User: The target is a DUF1878 family protein from Peribacillus, and the binder is a nanobody of 126 residues. Where on the target does the nanobody sit, and what holds it there? Both chains are numbered sequentially from their first residue.
Target sequence: MKDSNLEKLYEKVETLQFHQQLMLMMLGDVKDQLYVLIIKKNLSKQEAEELLELCENVSKEYKKQKAEGFLNFNPLLQELNNKMNSKITIKELVEACRKQGVYTEVMNEFHSKFV
Starting binder sequence: QVQLQESGGGLVQAGGSLRLSCAASGGTSSLFEMAWFRQAPGKAREFAAGIRVKSGNTDYEDSVKGRFTISRDNAKNTMYLQMNSLKPEDTAVYYCAAQELPLALIPRDPSLYDYWGKGTQVTVSS

Predicted structure:
Amino acid sequence: MKDSNLEKLYEKVETLQFHQQLMLMMLGDVKDQLYVLIIKKNLSKQEAEELLELCENVSKEYKKQKAEGFLNFNPLLQELNNKMNSKITIKELVEACRKQGVYTEVMNEFHSKFV
Amino acid sequence: QVQLQESGGGLVQAGGSLRLSCAASGGTSSLFEMAWFRQAPGKAREFAAGIRVKSGNTDYEDSVKGRFTISRDNAKNTMYLQMNSLKPEDTAVYYCAAQELPLALIPRDPSLYDYWGKGTQVTVSS
Repeated sequence: MKDSNLEKLYEKVETLQFHQQLMLMMLGDVKDQLYVLIIKKNLSKQEAEELLELCENVSKEYKKQKAEGFLNFNPLLQELNNKMNSKITIKELVEACRKQGVYTEVMNEFHSKFV
Repeated sequence: QVQLQESGGGLVQAGGSLRLSCAASGGTSSLFEMAWFRQAPGKAREFAAGIRVKSGNTDYEDSVKGRFTISRDNAKNTMYLQMNSLKPEDTAVYYCAAQELPLALIPRDPSLYDYWGKGTQVTVSS
């Protein structure tokens, strides 16, 4: 029966989500806050891959621009904002990366814009 | 399901060069990272170099930095390790490894890699 199969699938998804919440609680206060953000915002594997590659590309471009003598990184921040997954805000991403200790050079630069 | 096969190992004099290849087949579109590990006789398997499959970003163990270059040909699903200025200390079995989990940093811990080749011997004579 179609509705019965959908109901069983829905119950399985709810159970997995509950187990996920329990596992997050068991981990407690962890420094891996970018992974926690990915989990809490329910990013798919593909969305997570895209987010991480965007962060890597922005970080590489920042290092290149800094080496070339750039002083203004607002255009790079705007590019990140335009390309970023809509489930996450720039502020959330920057704070999560800084806490986890990844992409820190560019994210510290961007953090100064939120003061 | 993903299968990895190394080639290009051999004997070379100190100061010489070799190029290792790792051909990947089977469900390779799921791979996020690939890496080279090496194991000298009587030692633990050690990270040498890694690459993000899509972005091409790389990481190197300090002892090979500047001498080894990892690269990938996405069309051929083949990863390469160009090894220059080889030293006797580089003598090892070199393993190709791959994994599917999106991580922020290229993992250096061999336990985080799900797929492994059988290895290729590199011997550097003095």

Expert: The site is mostly helical, running from Leu34 and Tyr35 through Lys45, Glu49, Leu52, Glu53 and Glu56 to Lys60 and Lys63, with Val102 and Tyr103 on a nearby loop. It is rich in charge, especially the acidic Glu49, Glu53 and Glu56, with greasier ground around Tyr35 and Val102. In the starting binder, CDR1 places Phe32 against target Glu49 and Leu52. CDR2 brings Arg52 to Glu56, Lys54 to Glu49, and Asn57 to Glu56 and Lys60. CDR3 lays Pro102 on Lys45 and Glu49, and Leu103, Ala104 and Leu105 along Tyr35, Val102 and Tyr103. All of this is computation: the structures are predicted, the effects of each replacement are judged from those predicted interfaces, and nothing has been measured, so real binding remains unknown.

User: The first round makes two replacements together, K54R in CDR2 and L105G in CDR3. Is the pair likely to gain or lose affinity for the target?

Expert: K54R with L105G is likely to gain affinity, by a plain margin in the predictions, so both are carried into the working design. Lys54 paired with target Glu49; Arg54 instead forms a salt bridge with Glu53 and packs against it. Leu105 packed on Val102, while Gly105 makes only slight contact with Glu56 and Tyr103. Arginine keeps the positive charge that suits this acidic patch, but the round can't say which replacement brings the gain.

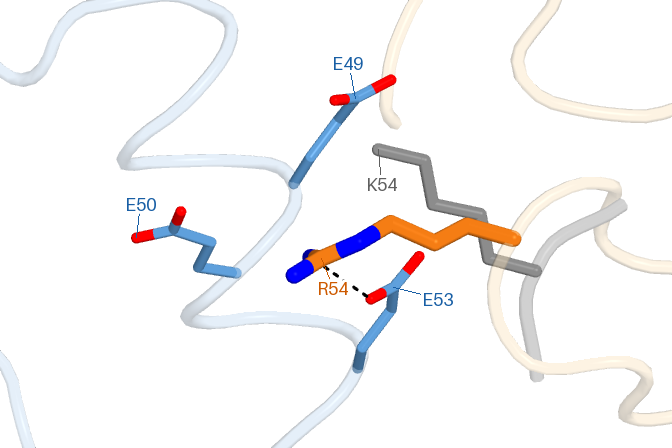
Close-up of K54R, with the old side chain in gray, the new one in orange, and target residues Glu49, Glu50 and Glu53 in blue. In every panel, a dashed line is a polar contact in that particular model; a bond that most other predictions lack is treated as absent in the text.

User: Next, P102L in CDR3. What is the expected binding outcome?

Expert: P102L probably diminishes binding, and by a large predicted margin, so Pro102 stays. In the working design that proline rests on target Lys45 and Glu49. With Leu102, the model no longer places the binder with enough confidence to read its contacts. One plausible reason is that proline's ring restrains the loop's backbone, a restraint leucine lacks.

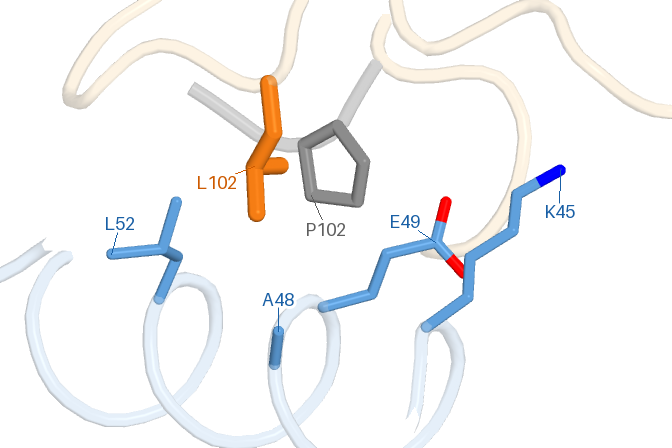
Close-up of P102L beside target residues Lys45, Ala48, Glu49 and Leu52.

User: One position along, what does L103W do to affinity for the target?

Expert: L103W is predicted to lower it greatly, and the working design is unchanged. Leu103 packs on target Tyr35, at the less charged end of the site. Trp103 is aromatic and could in principle favor a tyrosine, yet the prediction yields no dependable placement for it. Its much greater bulk may simply not fit there.

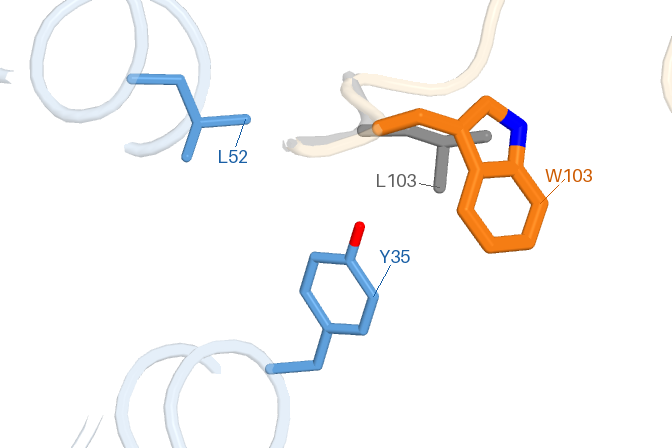
Close-up of L103W beside target residues Tyr35 and Leu52.

User: Back at position 102, consider P102Y. What is its impact on the binding strength of this binder?

Expert: Predicted binding strength decreases sharply with P102Y, so proline is kept again. The contact at stake is the same, Pro102 against target Lys45 and Glu49, and Tyr102 leaves the model without a trustworthy pose. Leucine and tyrosine differ in polarity and aromaticity, but neither has proline's restraining ring, so the earlier inference still fits.

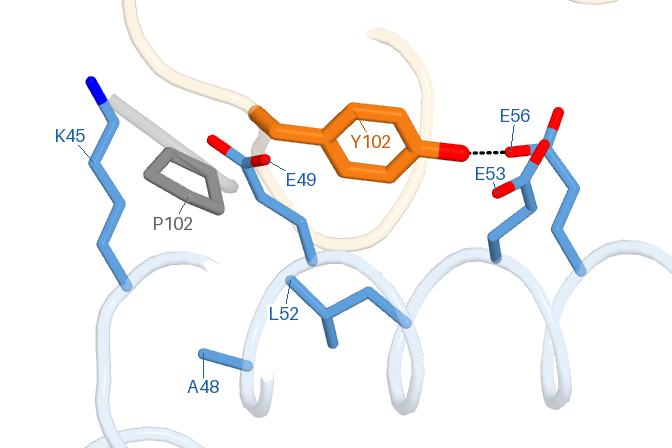
Close-up of P102Y beside target residues Lys45, Ala48, Glu49, Leu52, Glu53 and Glu56.

User: Now R52N in CDR2. Would you class its effect on interface affinity as enhancing, neutral or detrimental?

Expert: Detrimental, by a plain predicted margin, so Arg52 remains. Arg52 forms a salt bridge with target Glu56. Asn52 is polar but uncharged, so it cannot replace that salt bridge, and its own contacts can't be read because the pose is uncertain. Loss of the positive charge opposite a glutamate is the likely reason.

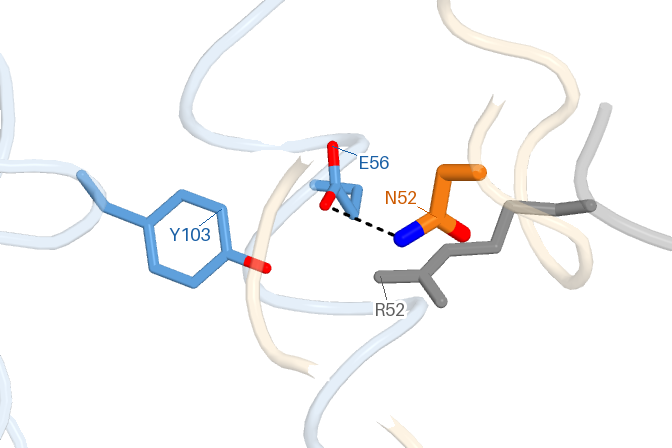
Close-up of R52N beside target residues Glu56 and Tyr103.

User: Q99G changes a residue at the start of CDR3. Is this variant likely to gain or lose affinity?

Expert: Q99G is likely to gain affinity, plainly so in the predictions, and Gly99 joins the working design. Neither Gln99 nor Gly99 holds a steady contact with the target. The one change seen is elsewhere: the binder's Phe32 now also packs on target Glu53. That is thin evidence, and the contacts don't really explain the gain. Glycine's added backbone flexibility may help the loop settle, but this is only a guess.

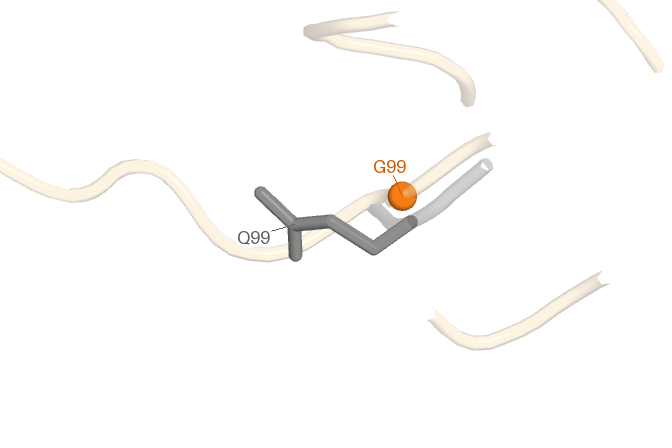
Close-up of Q99G, where no target residue is close enough to be drawn.

User: The next round pairs N57F in CDR2 with L112R, late in CDR3. What is the expected binding outcome?

Expert: Binding is probably about unchanged with N57F and L112R together, so neither is adopted. The binder's Asn57 hydrogen-bonds to target Glu56 and to the target's own Asn57. Phe57 gives up those bonds and packs on Glu56 instead. Position 112 has no steady target contact before or after. Packing may roughly offset the lost hydrogen bonds, though either replacement could be masking the other.

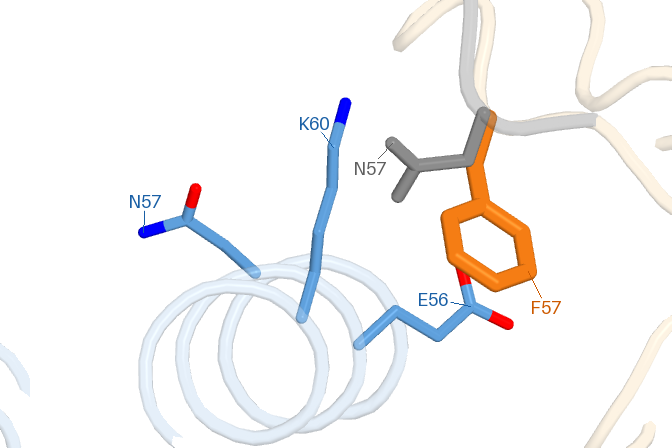
Close-up of N57F beside target residues Glu56, Asn57 and Lys60.

User: Then S30N in CDR1 together with R54I in CDR2. What does that do to affinity?

Expert: The pair S30N and R54I is predicted to lower it, plainly rather than drastically, and the working design stands. Position 30 looks the same either way, its backbone hydrogen-bonded to target Lys45. Arg54 has salt bridges with Glu49 and Glu53, whereas Ile54 only grazes Glu53. New contacts from the binder's Ser55 to Glu53 and Ala104 to Tyr35 don't make up the difference. Losing a positive charge among glutamates is the likelier cause, but the two replacements were not separated.

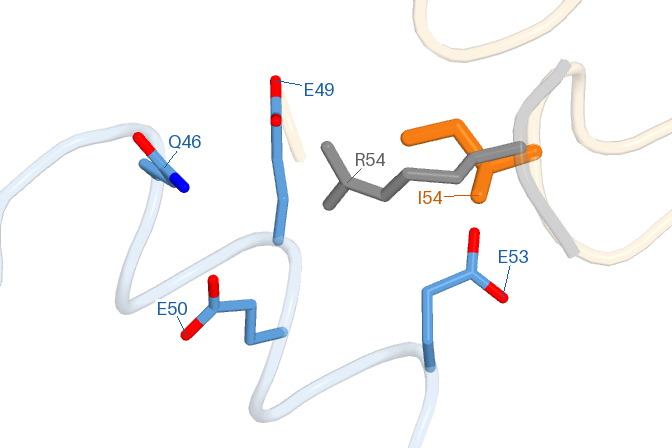
Close-up of R54I beside target residues Gln46, Glu49, Glu50 and Glu53.

User: N57F returns, this time with F32Y in CDR1. What is the impact on binding strength?

Expert: With F32Y and N57F together, predicted binding strength increases by a plain margin, and both enter the working design. Phe32 packed on target Glu49, Leu52 and Glu53; Tyr32 keeps only Glu49 but adds a hydrogen bond to it, which its hydroxyl makes possible. Phe57 now packs on Glu56, Ser59, Lys60 and Tyr103, a broader footing than in its earlier round. The binder's Ser55 also gains contacts with Glu56 and Lys60. Some contacts go: the backbone bonds from Ser30 and Glu100 to Lys45, and Arg54's salt bridge with Glu49. The credit belongs to the pair.

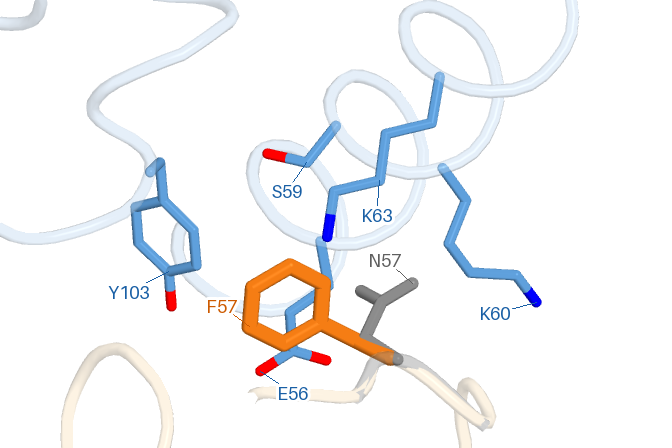
Close-up of N57F, with the old binder laid onto the new pose, beside target residues Glu56, Ser59, Lys60, Lys63 and Tyr103.

User: Starting from that design, take F57S. Enhancing, neutral or detrimental?

Expert: Detrimental, and strongly so in the predictions, so Phe57 stays. Ser57 swaps the phenylalanine's packing on four target residues for one hydrogen bond to Lys60. Ser55 loses part of its hold too, and the binder's Lys65 loses a salt bridge with target Glu105. Other contacts appear, including Arg54 with Glu49 and Leu103 with Tyr35, but they don't rescue the result. The small serine probably can't cover the surface that the aromatic ring does.

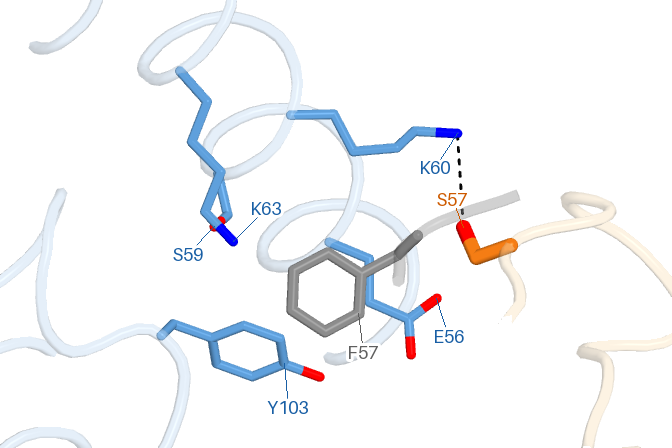
Close-up of F57S beside target residues Glu56, Ser59, Lys60, Lys63 and Tyr103.

User: A104W puts a large side chain in CDR3. Is affinity likely to be gained or lost?

Expert: A104W is likely to lose affinity, by a wide predicted margin, and Ala104 is retained. Ala104 packs on target Tyr35 and Val102 while its backbone hydrogen-bonds to Tyr35. For Trp104 the model finds no pose it can commit to. Alanine is tiny and tryptophan is the largest side chain, so crowding is the natural inference.

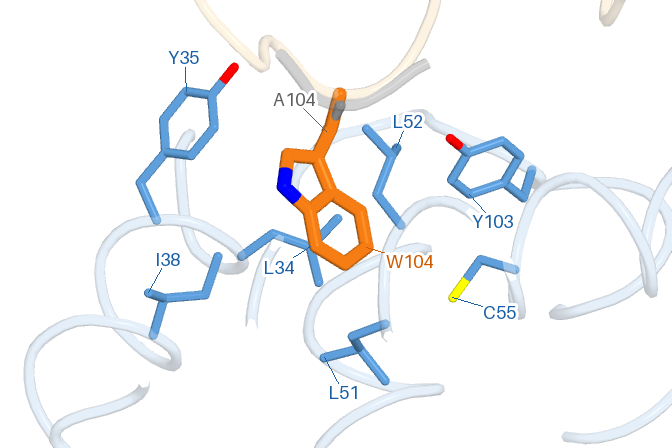
Close-up of A104W beside target residues Leu34, Tyr35, Ile38, Leu51, Leu52, Cys55 and Tyr103.

User: Position 52 again, now with R52K. What is the expected binding outcome?

Expert: R52K probably improves binding, by a plain margin, and Lys52 becomes part of the working design. Lys52 does what Arg52 did, packing on target Glu56 and forming a salt bridge with it. The only listed loss is the salt bridge between the binder's Lys65 and target Glu105. Keeping the positive charge explains why the contact survives, but nothing in the contacts explains why lysine should do better than arginine.

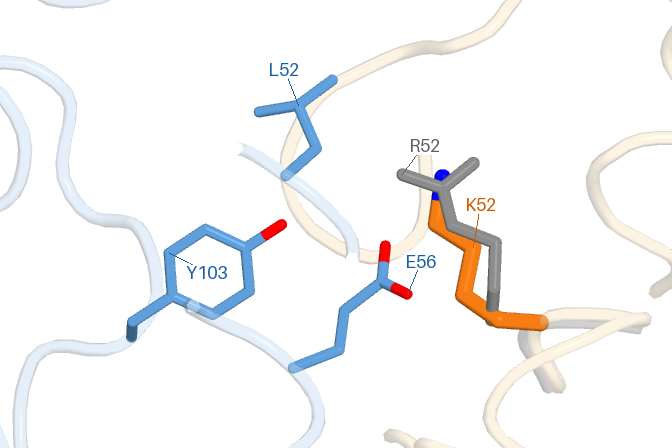
Close-up of R52K beside target residues Leu52, Glu56 and Tyr103.

User: What does G56L, also in CDR2, do to affinity?

Expert: G56L is predicted to lower it severely, so Gly56 is kept. Gly56 itself only brushes target Lys60, and Leu56 has no lasting target contact at all. What does change is the binder's whole pose, which shifts on the target. A bulky side chain where there was none may push the neighboring CDR2 contacts out of place.

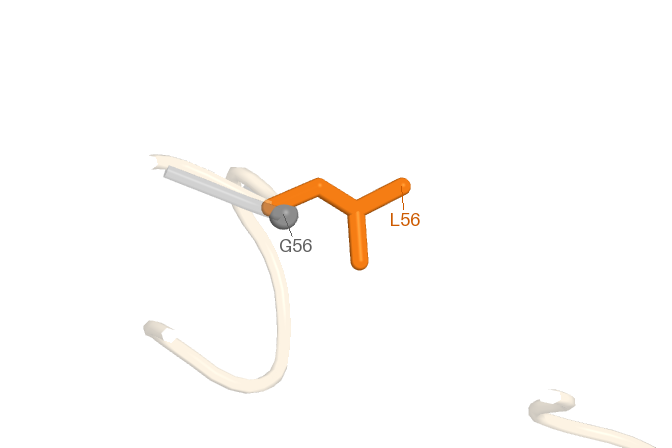
Close-up of G56L, with the old binder laid onto the new pose and no target residue close enough to be drawn.

User: And R54K, a swap between two positively charged residues. What is its impact on binding strength?

Expert: Predicted binding strength is essentially unaffected by R54K, and the working design keeps Arg54. Arg54 forms a salt bridge with target Glu53; Lys54 forms the same one and also packs on that residue. Either positive charge seems to satisfy the glutamate here.

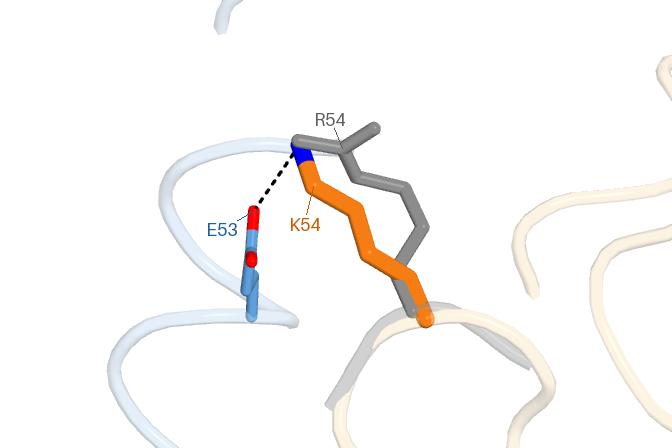
Close-up of R54K beside target residue Glu53.

User: The next round joins K52Y and S55V, both in CDR2. How would you classify the effect on interface affinity?

Expert: Detrimental, by a large predicted margin, and neither replacement is kept. Lys52 holds target Glu56 by packing and a salt bridge. Ser55 hydrogen-bonds to Glu56, packs on it, and uses its backbone to reach Lys60. With Tyr52 and Val55 the predicted pose is too unsure to show what remains. Tyrosine lacks lysine's charge and valine lacks serine's hydroxyl, so either could contribute, and the round doesn't tell them apart.

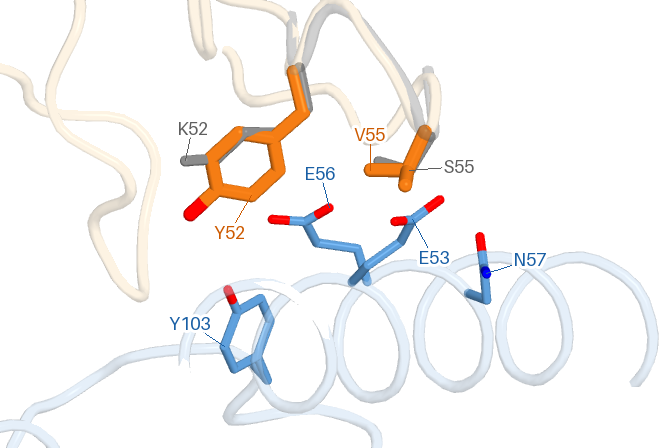
Close-up of K52Y and S55V, with the variant laid onto the earlier design's pose, beside target residues Glu53, Glu56, Asn57 and Tyr103.

User: Now K52R combined with L112R. Is this variant likely to gain or lose affinity?

Expert: K52R with L112R is likely to lose affinity, heavily according to the predictions, so Lys52 and Leu112 remain. Yet the contacts look intact: Arg52 still packs on target Glu56 and forms its salt bridge, and position 112 has no steady target contact with either residue. The contacts therefore don't account for the drop, and its source can't be assigned to one replacement.

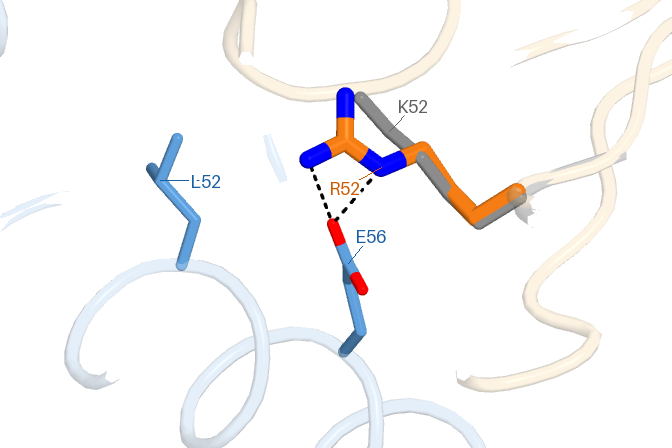
Close-up of K52R beside target residues Leu52 and Glu56.

User: F57S comes up once more, now that Lys52 is in place. What is the expected binding outcome?

Expert: F57S probably diminishes binding here as well, again by a large margin, and Phe57 is kept. Ser57 makes a hydrogen bond to target Glu56 in place of the packing on Glu56, Ser59, Lys60 and Tyr103. Tyr32 gains packing on Lys45, Arg54 a salt bridge with Glu49, and Leu103 packing on Tyr35, without compensating. The same inference holds: a small polar side chain covers too little of this surface.

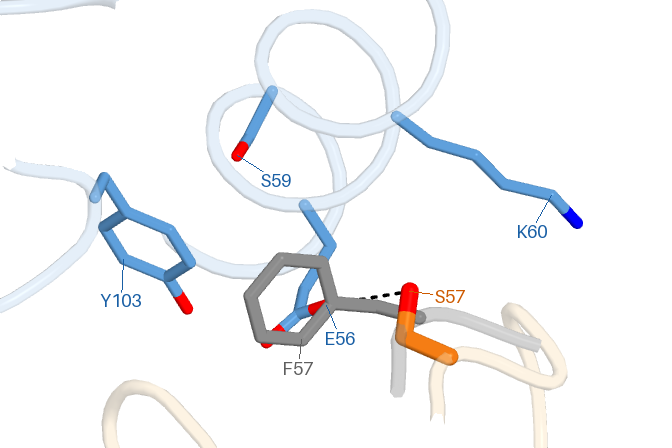
Close-up of F57S beside target residues Glu56, Ser59, Lys60 and Tyr103.

User: So which design comes out best overall, and what does this target want from a binder?

Expert: The best is the working design after R52K. It differs from the start by F32Y, R52K, K54R, N57F, Q99G and L105G, and is predicted to bind far better than the starting binder.
Best design sequence: QVQLQESGGGLVQAGGSLRLSCAASGGTSSLYEMAWFRQAPGKAREFAAGIKVRSGFTDYEDSVKGRFTISRDNAKNTMYLQMNSLKPEDTAVYYCAAGELPLAGIPRDPSLYDYWGKGTQVTVSS

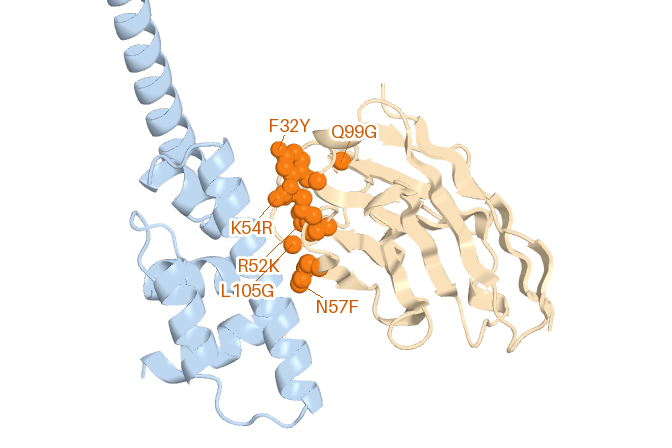
The whole predicted complex, with the target in pale blue, the binder in pale orange, and the side chains that differ from the start as orange spheres.

User: Which positions carry that interface, what should each hold, and what should be avoided?

Expert: The predictions favor positive charge in CDR2 facing the target's glutamates. Position 52 wants lysine against Glu56: arginine keeps the contact but ranks lower, and asparagine does worse than arginine. Position 54 accepts arginine or lysine against Glu53, while isoleucine fell short in a round shared with S30N.

Position 57 favors a broad aromatic side chain, with phenylalanine spread over Glu56, Ser59, Lys60 and Tyr103. Serine failed there twice, although phenylalanine's own gain came only alongside F32Y. Tyr32 offers both packing and a hydrogen bond to Glu49, but its separate worth is untested. Ser55 makes several contacts and looks worth keeping, though valine was tried only together with K52Y.

In CDR3, the predictions favor keeping Pro102 against Lys45 and Glu49, and the small Ala104 beside Tyr35 and Val102. Leucine and tyrosine failed at 102, as did tryptophan at 103 and 104. Glycine does well at 99 and is best left alone at 56, even though neither position grips the target firmly. Gly105 bonds to Tyr103 through its backbone, but it arrived with K54R, so its share of that gain is unknown.

What to avoid, then, is losing the positive charge at 52 or 54, shrinking the side chain at 57, and forcing bulk into 56, 103 or 104. Contacts alone are also an incomplete guide: K52R with L112R kept its salt bridge and still fell far behind.